Interviewer: The target is a bacterial DinB-like domain-containing protein: MDPRLKRLQEEVASAIAAVPPERWHSGPPGKWCAAEILEHLYLTYTGTMKGLERMTAAGKPLAMSATWAQRGRFLVVLGLGWMPSGREAPAMALPRGLPPEKVLAEIGVKIREMDECIRRCEEKFGAKTKLLDHPILGPLTGTQWRKFHLVHGRHHAKQIRRRGELGER

The starting nanobody, numbered sequentially along its chain, is: QLQLVESGGGLVQPGGSLRLSCEASGFTISRRAFYWYRQAPGKQRELVAFITSNGFTYYADSVKGRFTISRDNAKNTVYLQMNSLRPEDTAIYYCVTTELRRKKARSYWGKGTPVTVSS

Predicted starting complex, target first:
Amino acid sequence: MDPRLKRLQEEVASAIAAVPPERWHSGPPGKWCAAEILEHLYLTYTGTMKGLERMTAAGKPLAMSATWAQRGRFLVVLGLGWMPSGREAPAMALPRGLPPEKVLAEIGVKIREMDECIRRCEEKFGAKTKLLDHPILGPLTGTQWRKFHLVHGRHHAKQIRRRGELGER
Amino acid sequence: QLQLVESGGGLVQPGGSLRLSCEASGFTISRRAFYWYRQAPGKQRELVAFITSNGFTYYADSVKGRFTISRDNAKNTVYLQMNSLRPEDTAIYYCVTTELRRKKARSYWGKGTPVTVSS
Repeated sequence: MDPRLKRLQEEVASAIAAVPPERWHSGPPGKWCAAEILEHLYLTYTGTMKGLERMTAAGKPLAMSATWAQRGRFLVVLGLGWMPSGREAPAMALPRGLPPEKVLAEIGVKIREMDECIRRCEEKFGAKTKLLDHPILGPLTGTQWRKFHLVHGRHHAKQIRRRGELGER
Repeated sequence: QLQLVESGGGLVQPGGSLRLSCEASGFTISRRAFYWYRQAPGKQRELVAFITSNGFTYYADSVKGRFTISRDNAKNTVYLQMNSLRPEDTAIYYCVTTELRRKKARSYWGKGTPVTVSS
């Protein structure tokens, strides 16, 4: 497995470990609880795989030229490793109330499956080929998709850890 | 009724090994995540390791490379193999599982098995 996604698995597991079992549904008013944040990650990984599968079924990469706004965000997120706070998630990645036991059981495997999906696309279309547009960052190669998920996963792992700390008085 | 019973603890010299077992009754473990926590006298409980139903694992930095969590769904049992034990590993070790529903999380704890690492 690619080192970035191996590290992502470790970051997600560490965040899960930081949440005491009874605090999974705790959170500040108007914000996601730990279970909802974890579901968001799960949906982000499965959504990426679905996009790549659609691209593969089409027989060609589905990527366009980046706008200047996308290039700026690309530099911040992928170049500097910083995820902006306060951006809304795409609708497909919003928590829907999936069973938390399913999300917990499957998220580590979904990261591995996503890595395998990216690798297959790289083998078919080339390692330097832009495979699929990210709605915020523009078109990304397989390597850039992996780096995005690591940066995004670290951002949300920090949020999950904070949810585990909310019961501390 | 869900019940977890730990066993396999005891007194061991530094550098020794122990294998803890956690037998579940009243439910099957096949769809559940399991955790090992430990608590030394006068200290807060700390997570040692967890394993998901799919076999995805985590280890605290203090035990990584020395401890291995595993599951045997056929025996309805979770294990913690502890190698290269140190005095700092002295604690009561607890097997824990959770029931994670959409609106409620509940944890179930075993009674614990003591481990003492001492000359």

Designer: Every structure and every change in binding described here is a prediction, not a measurement.

Interviewer: How does a candidate with R31I/F56Y/R101F fare?

Designer: It scores far below the starting design, which stays as the baseline. Before the edits, Arg31 in CDR1 grazes target Glu101, Phe56 in CDR2 rests on target Ala13 and Gly108, and the backbone of Arg101 in CDR3 hydrogen-bonds to target His25. Afterward, the nanobody has no reliable placement. With all three loops changed, no single edit can take the blame.

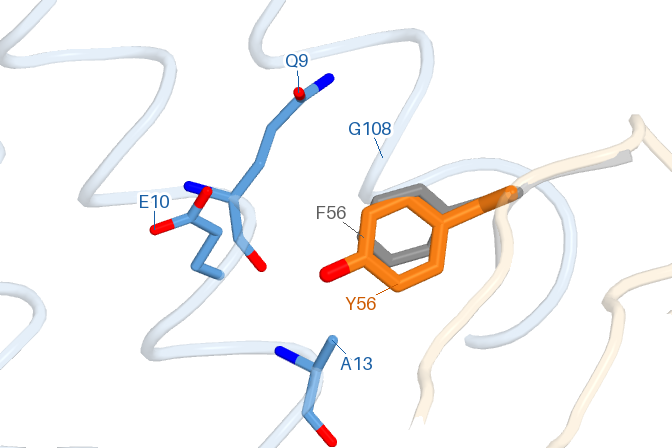
F56Y is laid onto the earlier pose, with the old side chain gray, the new one orange, and target Gln9, Glu10, Ala13 and Gly108 blue. Each close-up shows one of several predicted models, with close polar atoms joined by dashes; the discussion ignores those that don't recur across predictions.

Interviewer: What about L100Y, in CDR3?

Designer: That comes out far behind in the prediction. Leu100 lies against target Trp24 and Glu101, and its backbone hydrogen-bonds to that glutamate. With tyrosine, no convincing complex emerges. The larger, stiffer side chain may not fit with its neighbors as they stand.

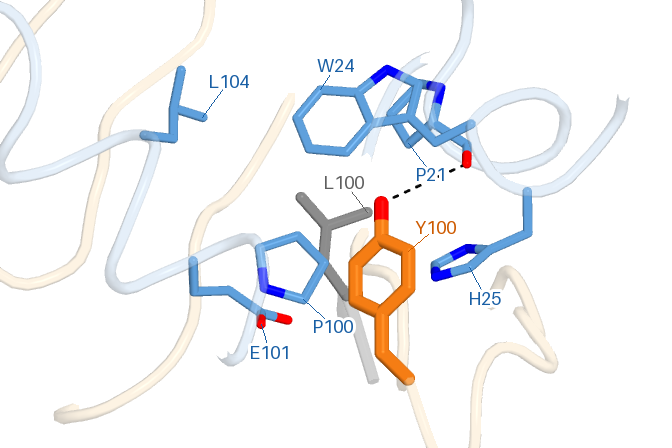
L100Y is shown with target Pro21, Trp24, His25, Pro100, Glu101 and Leu104.

Interviewer: And A105F, further along that loop?

Designer: It also scores far below the baseline. The binder's Ala105 sits just within reach of target Pro21, Glu22, Trp24 and His25, and phenylalanine leaves the pose uncertain. The gap there is probably too small for a ring.

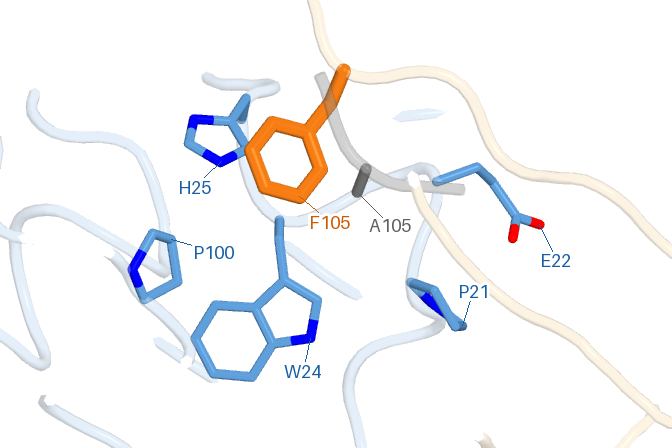
A105F appears beside target Pro21, Glu22, Trp24, His25 and Pro100.

Interviewer: What does A33L do in CDR1?

Designer: It comes out far ahead and becomes the baseline. Ala33 hardly reaches target Leu104, whereas leucine settles against it, plausibly filling a hydrophobic gap. Elsewhere, binder Tyr37 now meets target Pro21, binder Thr98 hydrogen-bonds to that proline's backbone, and binder Ala105 touches target Glu22, although binder Leu100 stops packing against target Glu101. One side chain seems to adjust how the whole nanobody sits.

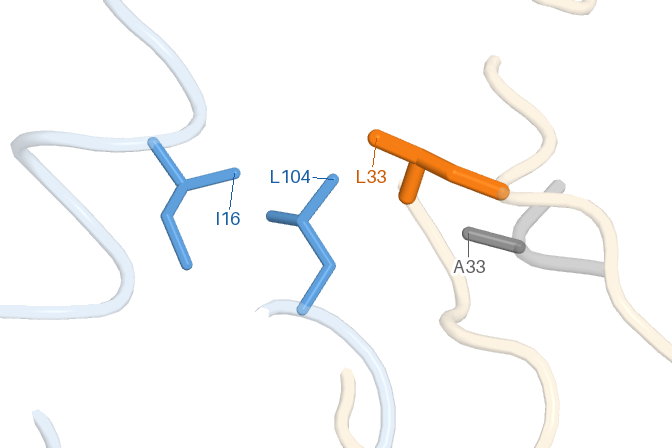
A33L is shown with target Ile16 and Leu104.

Interviewer: Where does R32K/L100Y/A105T land?

Designer: Above the baseline, and all three edits carry forward. In CDR1, Lys32 only brushes target Glu101, as arginine does. Leu100 contacts target Trp24 and Pro100, while Tyr100 spreads across target His25, Leu98, Pro99 and Pro100 and hydrogen-bonds to the backbone of Gly97. Thr105 trades alanine's contact with target Glu22 for Pro21 and Trp24, and hydrogen-bonds to target His25 through both backbone and side chain.

L100Y alone falls far behind on the starting design, so tyrosine apparently depends on its surroundings, perhaps Leu33 or Thr105. The gain belongs to the combination.

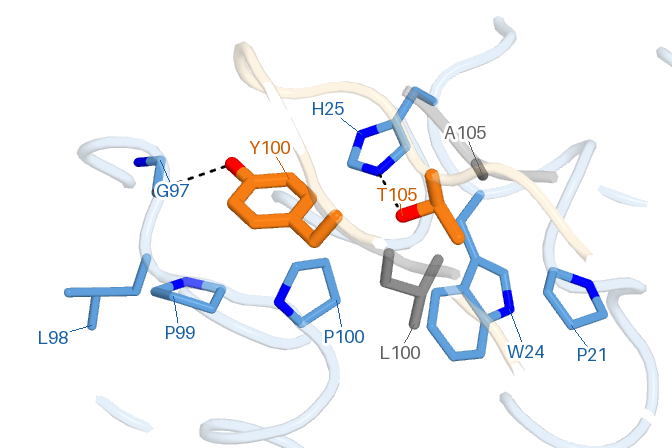
L100Y and A105T appear with target Pro21, Trp24, His25 and Gly97 through Pro100.

Interviewer: How about R31D/K32R/F56W?

Designer: This candidate comes out behind. Asp31 remains at the fringe of target Glu101, and Arg32 finds no lasting partner. Where Phe56 touches target Ala13, Trp56 also reaches Gln9, Val12, Ile16, Ile107 and Gly108. But amid other shifts, binder Leu33 loses target Trp24, binder Phe50 loses target Leu104, and binder Thr98 loses its hydrogen bond to target Glu101. The big ring may win its contacts at the center's expense, though the CDR1 edits could also matter.

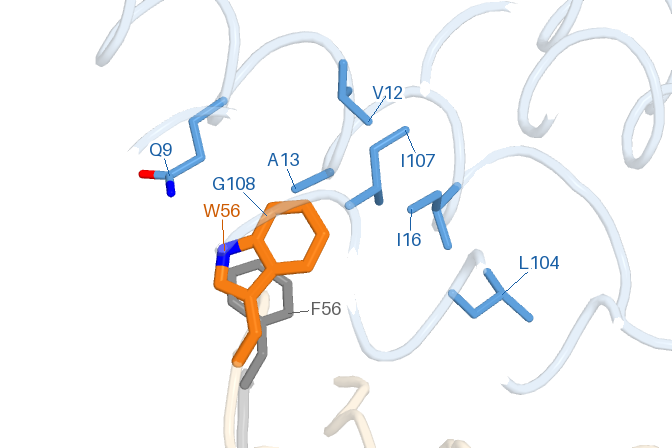
F56W is shown among target Gln9, Val12, Ala13, Ile16, Leu104, Ile107 and Gly108.

Interviewer: What happens with Y58F/E99K/R102N?

Designer: It scores below the baseline. In CDR2, Phe58 keeps tyrosine's contacts with target Ala13, Ser14 and Ala17. In CDR3, position 99 still only skims target Glu101, and position 102 has no consistent contact either way. Elsewhere, the gains include a salt bridge from binder Lys32 to target Glu101, but binder Leu33 leaves target Trp24, and binder Phe50 and Thr52 leave target Leu104. That lost packing may outweigh the gains, but which edit causes it is unclear.

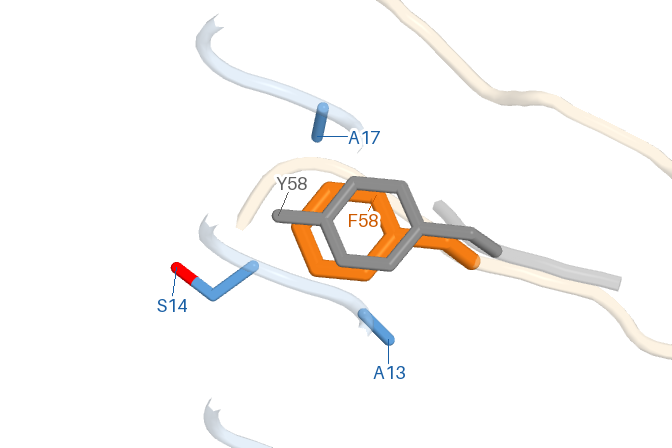
Y58F appears beside target Ala13, Ser14 and Ala17.

Interviewer: And Y58D by itself?

Designer: It falls far behind in the prediction. The tyrosine ring covers target Ala13, Ser14 and Ala17, and with aspartate the complex cannot be placed with confidence. Those small residues form a mostly nonpolar helix face, which likely suits a flat ring better than a short, charged group that prefers water.

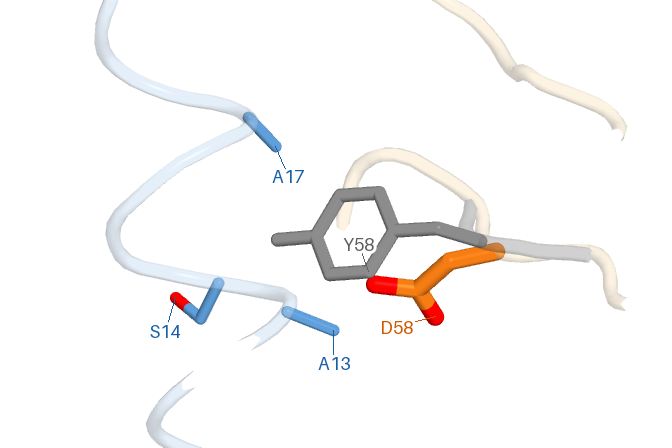
Y58D is laid onto the earlier pose beside target Ala13, Ser14 and Ala17.

Interviewer: How does Y35M/S53Q/N54I compare?

Designer: It comes out behind the baseline. Met35 in CDR1 touches target Pro21, as tyrosine does. In CDR2, Gln53 turns serine's faint contact with the target's Ala105 into packing and hydrogen-bonds to the backbone of target Glu101. Ile54 still touches that alanine but cannot make asparagine's hydrogen bond to its backbone. Binder Leu33 and Phe50 also lose target Trp24 and Ala17, respectively. The new bond apparently does not repay those losses.

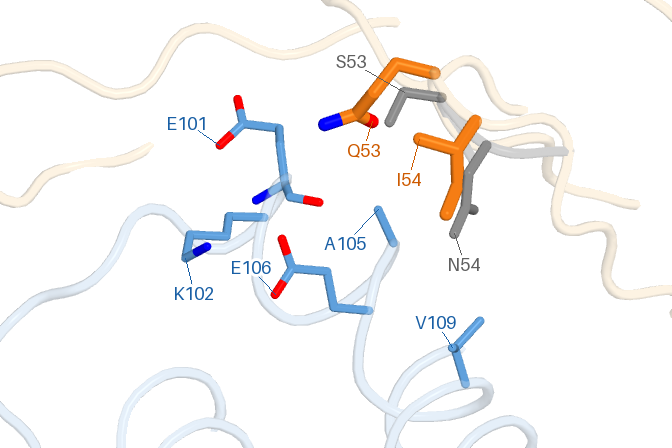
N54I and S53Q are shown with target Glu101, Lys102, Ala105, Glu106 and Val109.

Interviewer: What of S107K, in CDR3?

Designer: That scores far below the baseline. Ser107 hydrogen-bonds to target Glu22, while the lysine version has no dependable pose. Lysine could pair with glutamate in principle, but it is probably too long for a spot where serine already reaches.

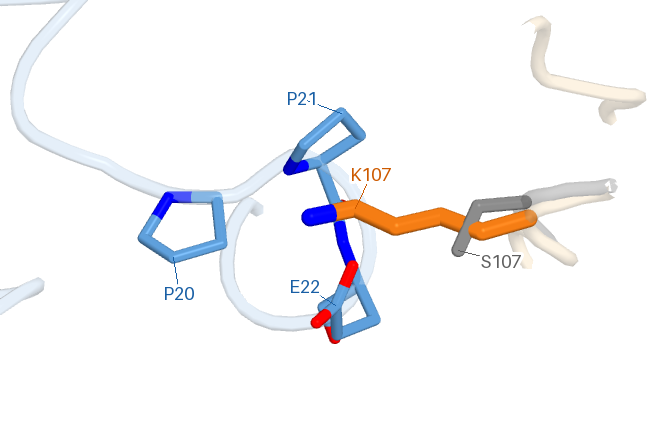
S107K is laid onto the earlier pose near target Pro20, Pro21 and Glu22.

Interviewer: And Y100E?

Designer: The prediction puts it far behind. Glutamate keeps target Pro100 and hydrogen-bonds to target His25, but gives up the ring's contacts with target Leu98 and Pro99 and the bond to Gly97. It also brings a negative charge close to target Glu101. Lost packing and repulsion likely both contribute.

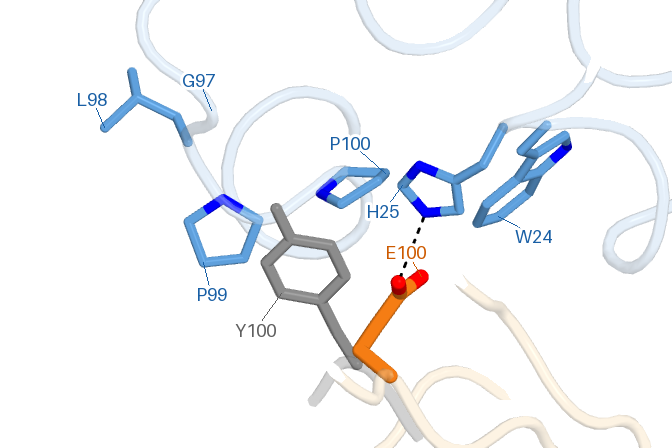
Y100E appears with target Trp24, His25 and Gly97 through Pro100.

Interviewer: What does L33W give?

Designer: A candidate far below the baseline. Leu33 nestles among target Trp24, Glu101 and Leu104, and tryptophan yields no trustworthy arrangement. Taken with alanine, this suggests a space of limited size, which alanine underfills and tryptophan overfills.

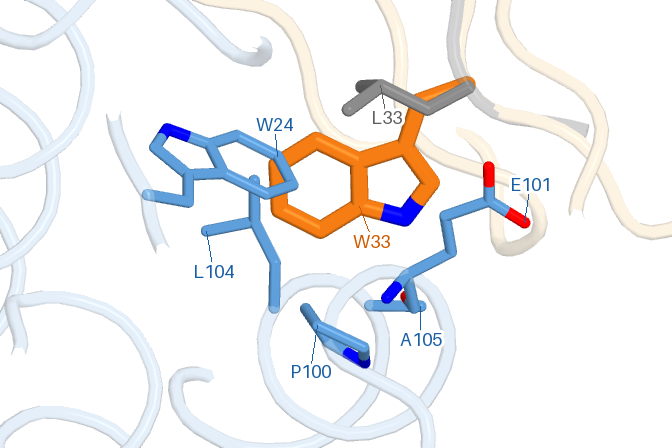
L33W is laid onto the earlier pose among target Trp24, Pro100, Glu101, Leu104 and Ala105.

Interviewer: How does R31E/Y35F do?

Designer: It comes out ahead and becomes the baseline. Glu31, like arginine, scarcely meets target Glu101. Phe35 keeps tyrosine's contact with target Pro21 and adds Trp24. Dropping the hydroxyl may let the ring sit more comfortably on this nonpolar patch, though the charge reversal at position 31 could contribute too.

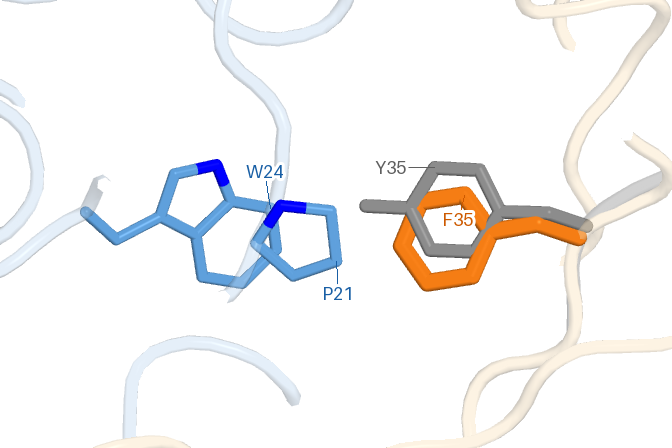
Y35F is shown with target Pro21 and Trp24.

Interviewer: What about S107T?

Designer: It scores about level with the baseline, so serine stays. Threonine replaces the hydrogen bond to target Glu22 with packing against Pro21 and Glu22, while binder Thr105 slips off target Pro21 and Trp24. The gains and losses seem to cancel.

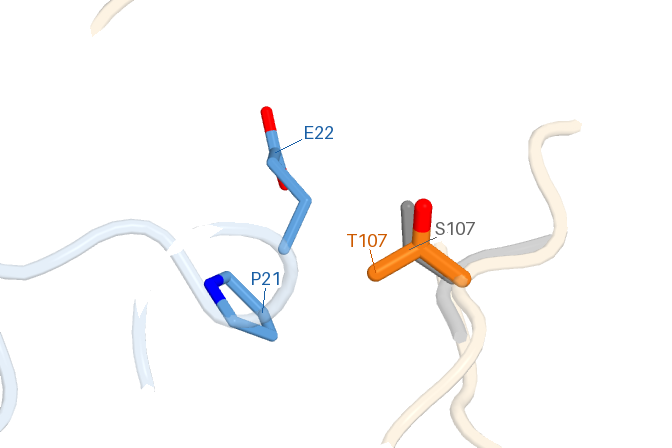
S107T appears beside target Pro21 and Glu22.

Interviewer: Where does L33I/T52P/Y58S come out?

Designer: Far behind the baseline. Ile33 holds target Glu101 and Leu104 but misses Trp24. In CDR2, Pro52 keeps target Leu104 but loses threonine's contact with the target's Ala105, and Ser58 hardly reaches target Ala13, Ser14 and Ala17, which tyrosine covers. Each edit thins the packing, a likely cause, although their shares cannot be separated.

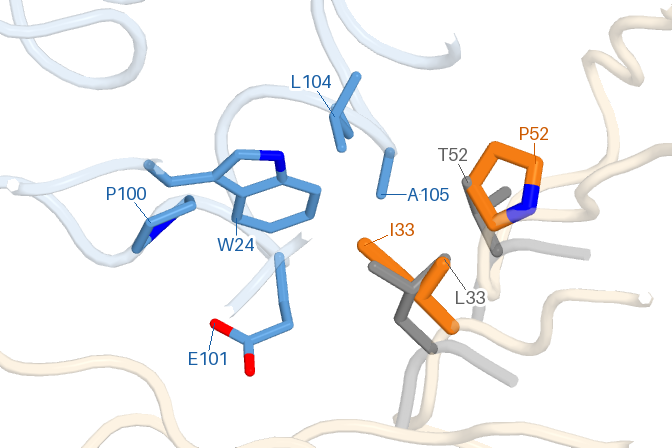
L33I and T52P are shown with target Trp24, Pro100, Glu101, Leu104 and Ala105.

Interviewer: And Y100F?

Designer: It comes out roughly even, and tyrosine stays. Phenylalanine covers the same target His25, Leu98, Pro99 and Pro100 without the hydrogen bond to Gly97, and binder Thr105 loses target Trp24. This suggests that the ring matters more than its hydroxyl.

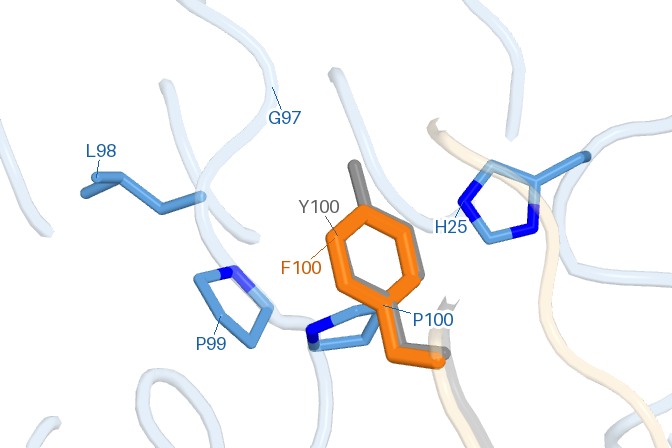
Y100F appears with target His25 and Gly97 through Pro100.

Interviewer: Which design is best overall?

Designer: The one carrying R31E/R32K/A33L/Y35F/L100Y/A105T, which scores far above the start and has a confidently predicted interface: QLQLVESGGGLVQPGGSLRLSCEASGFTISEKLFFWYRQAPGKQRELVAFITSNGFTYYADSVKGRFTISRDNAKNTVYLQMNSLRPEDTAIYYCVTTEYRRKKTRSYWGKGTPVTVSS

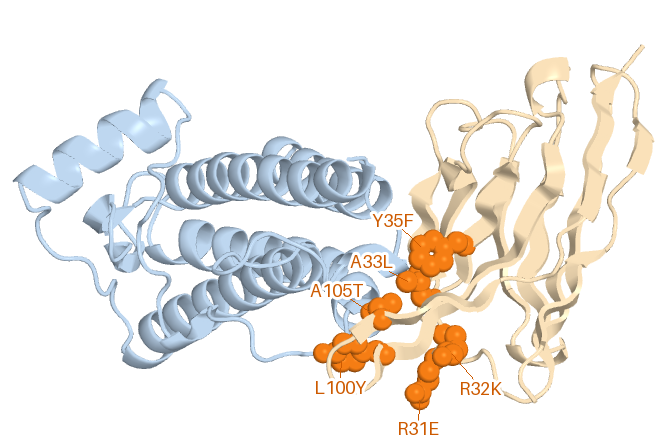
The final complex shows the target in pale blue and the binder in pale orange, with side chains that differ from the start as orange spheres.

Interviewer: What does this target want from a binder?

Designer: The predictions favor closely fitted hydrophobic side chains at the center: leucine at binder position 33 against target Trp24 and Leu104, and phenylalanine at 35 against target Pro21 and Trp24. Binder Leu47, Phe50, Phe56 and Tyr58 cover the target helix around Ala13 and Ala17, while Thr52 and the hydrogen-bonding Asn54 meet the target's Ala105.

In CDR3, they favor small hydroxyl-bearing residues at 105 and 107, facing target His25 and Glu22, with Thr98 bonding to target Glu101. With Leu33 and Thr105 in place, an aromatic ring at 100 suits the target's Leu98 to Pro100 loop.

They disfavor bulky or long residues at binder positions 105 and 107, tryptophan at 33, and acidic residues at 58 and 100. Extra contacts elsewhere tend not to pay when Leu33 loses its contact with target Trp24.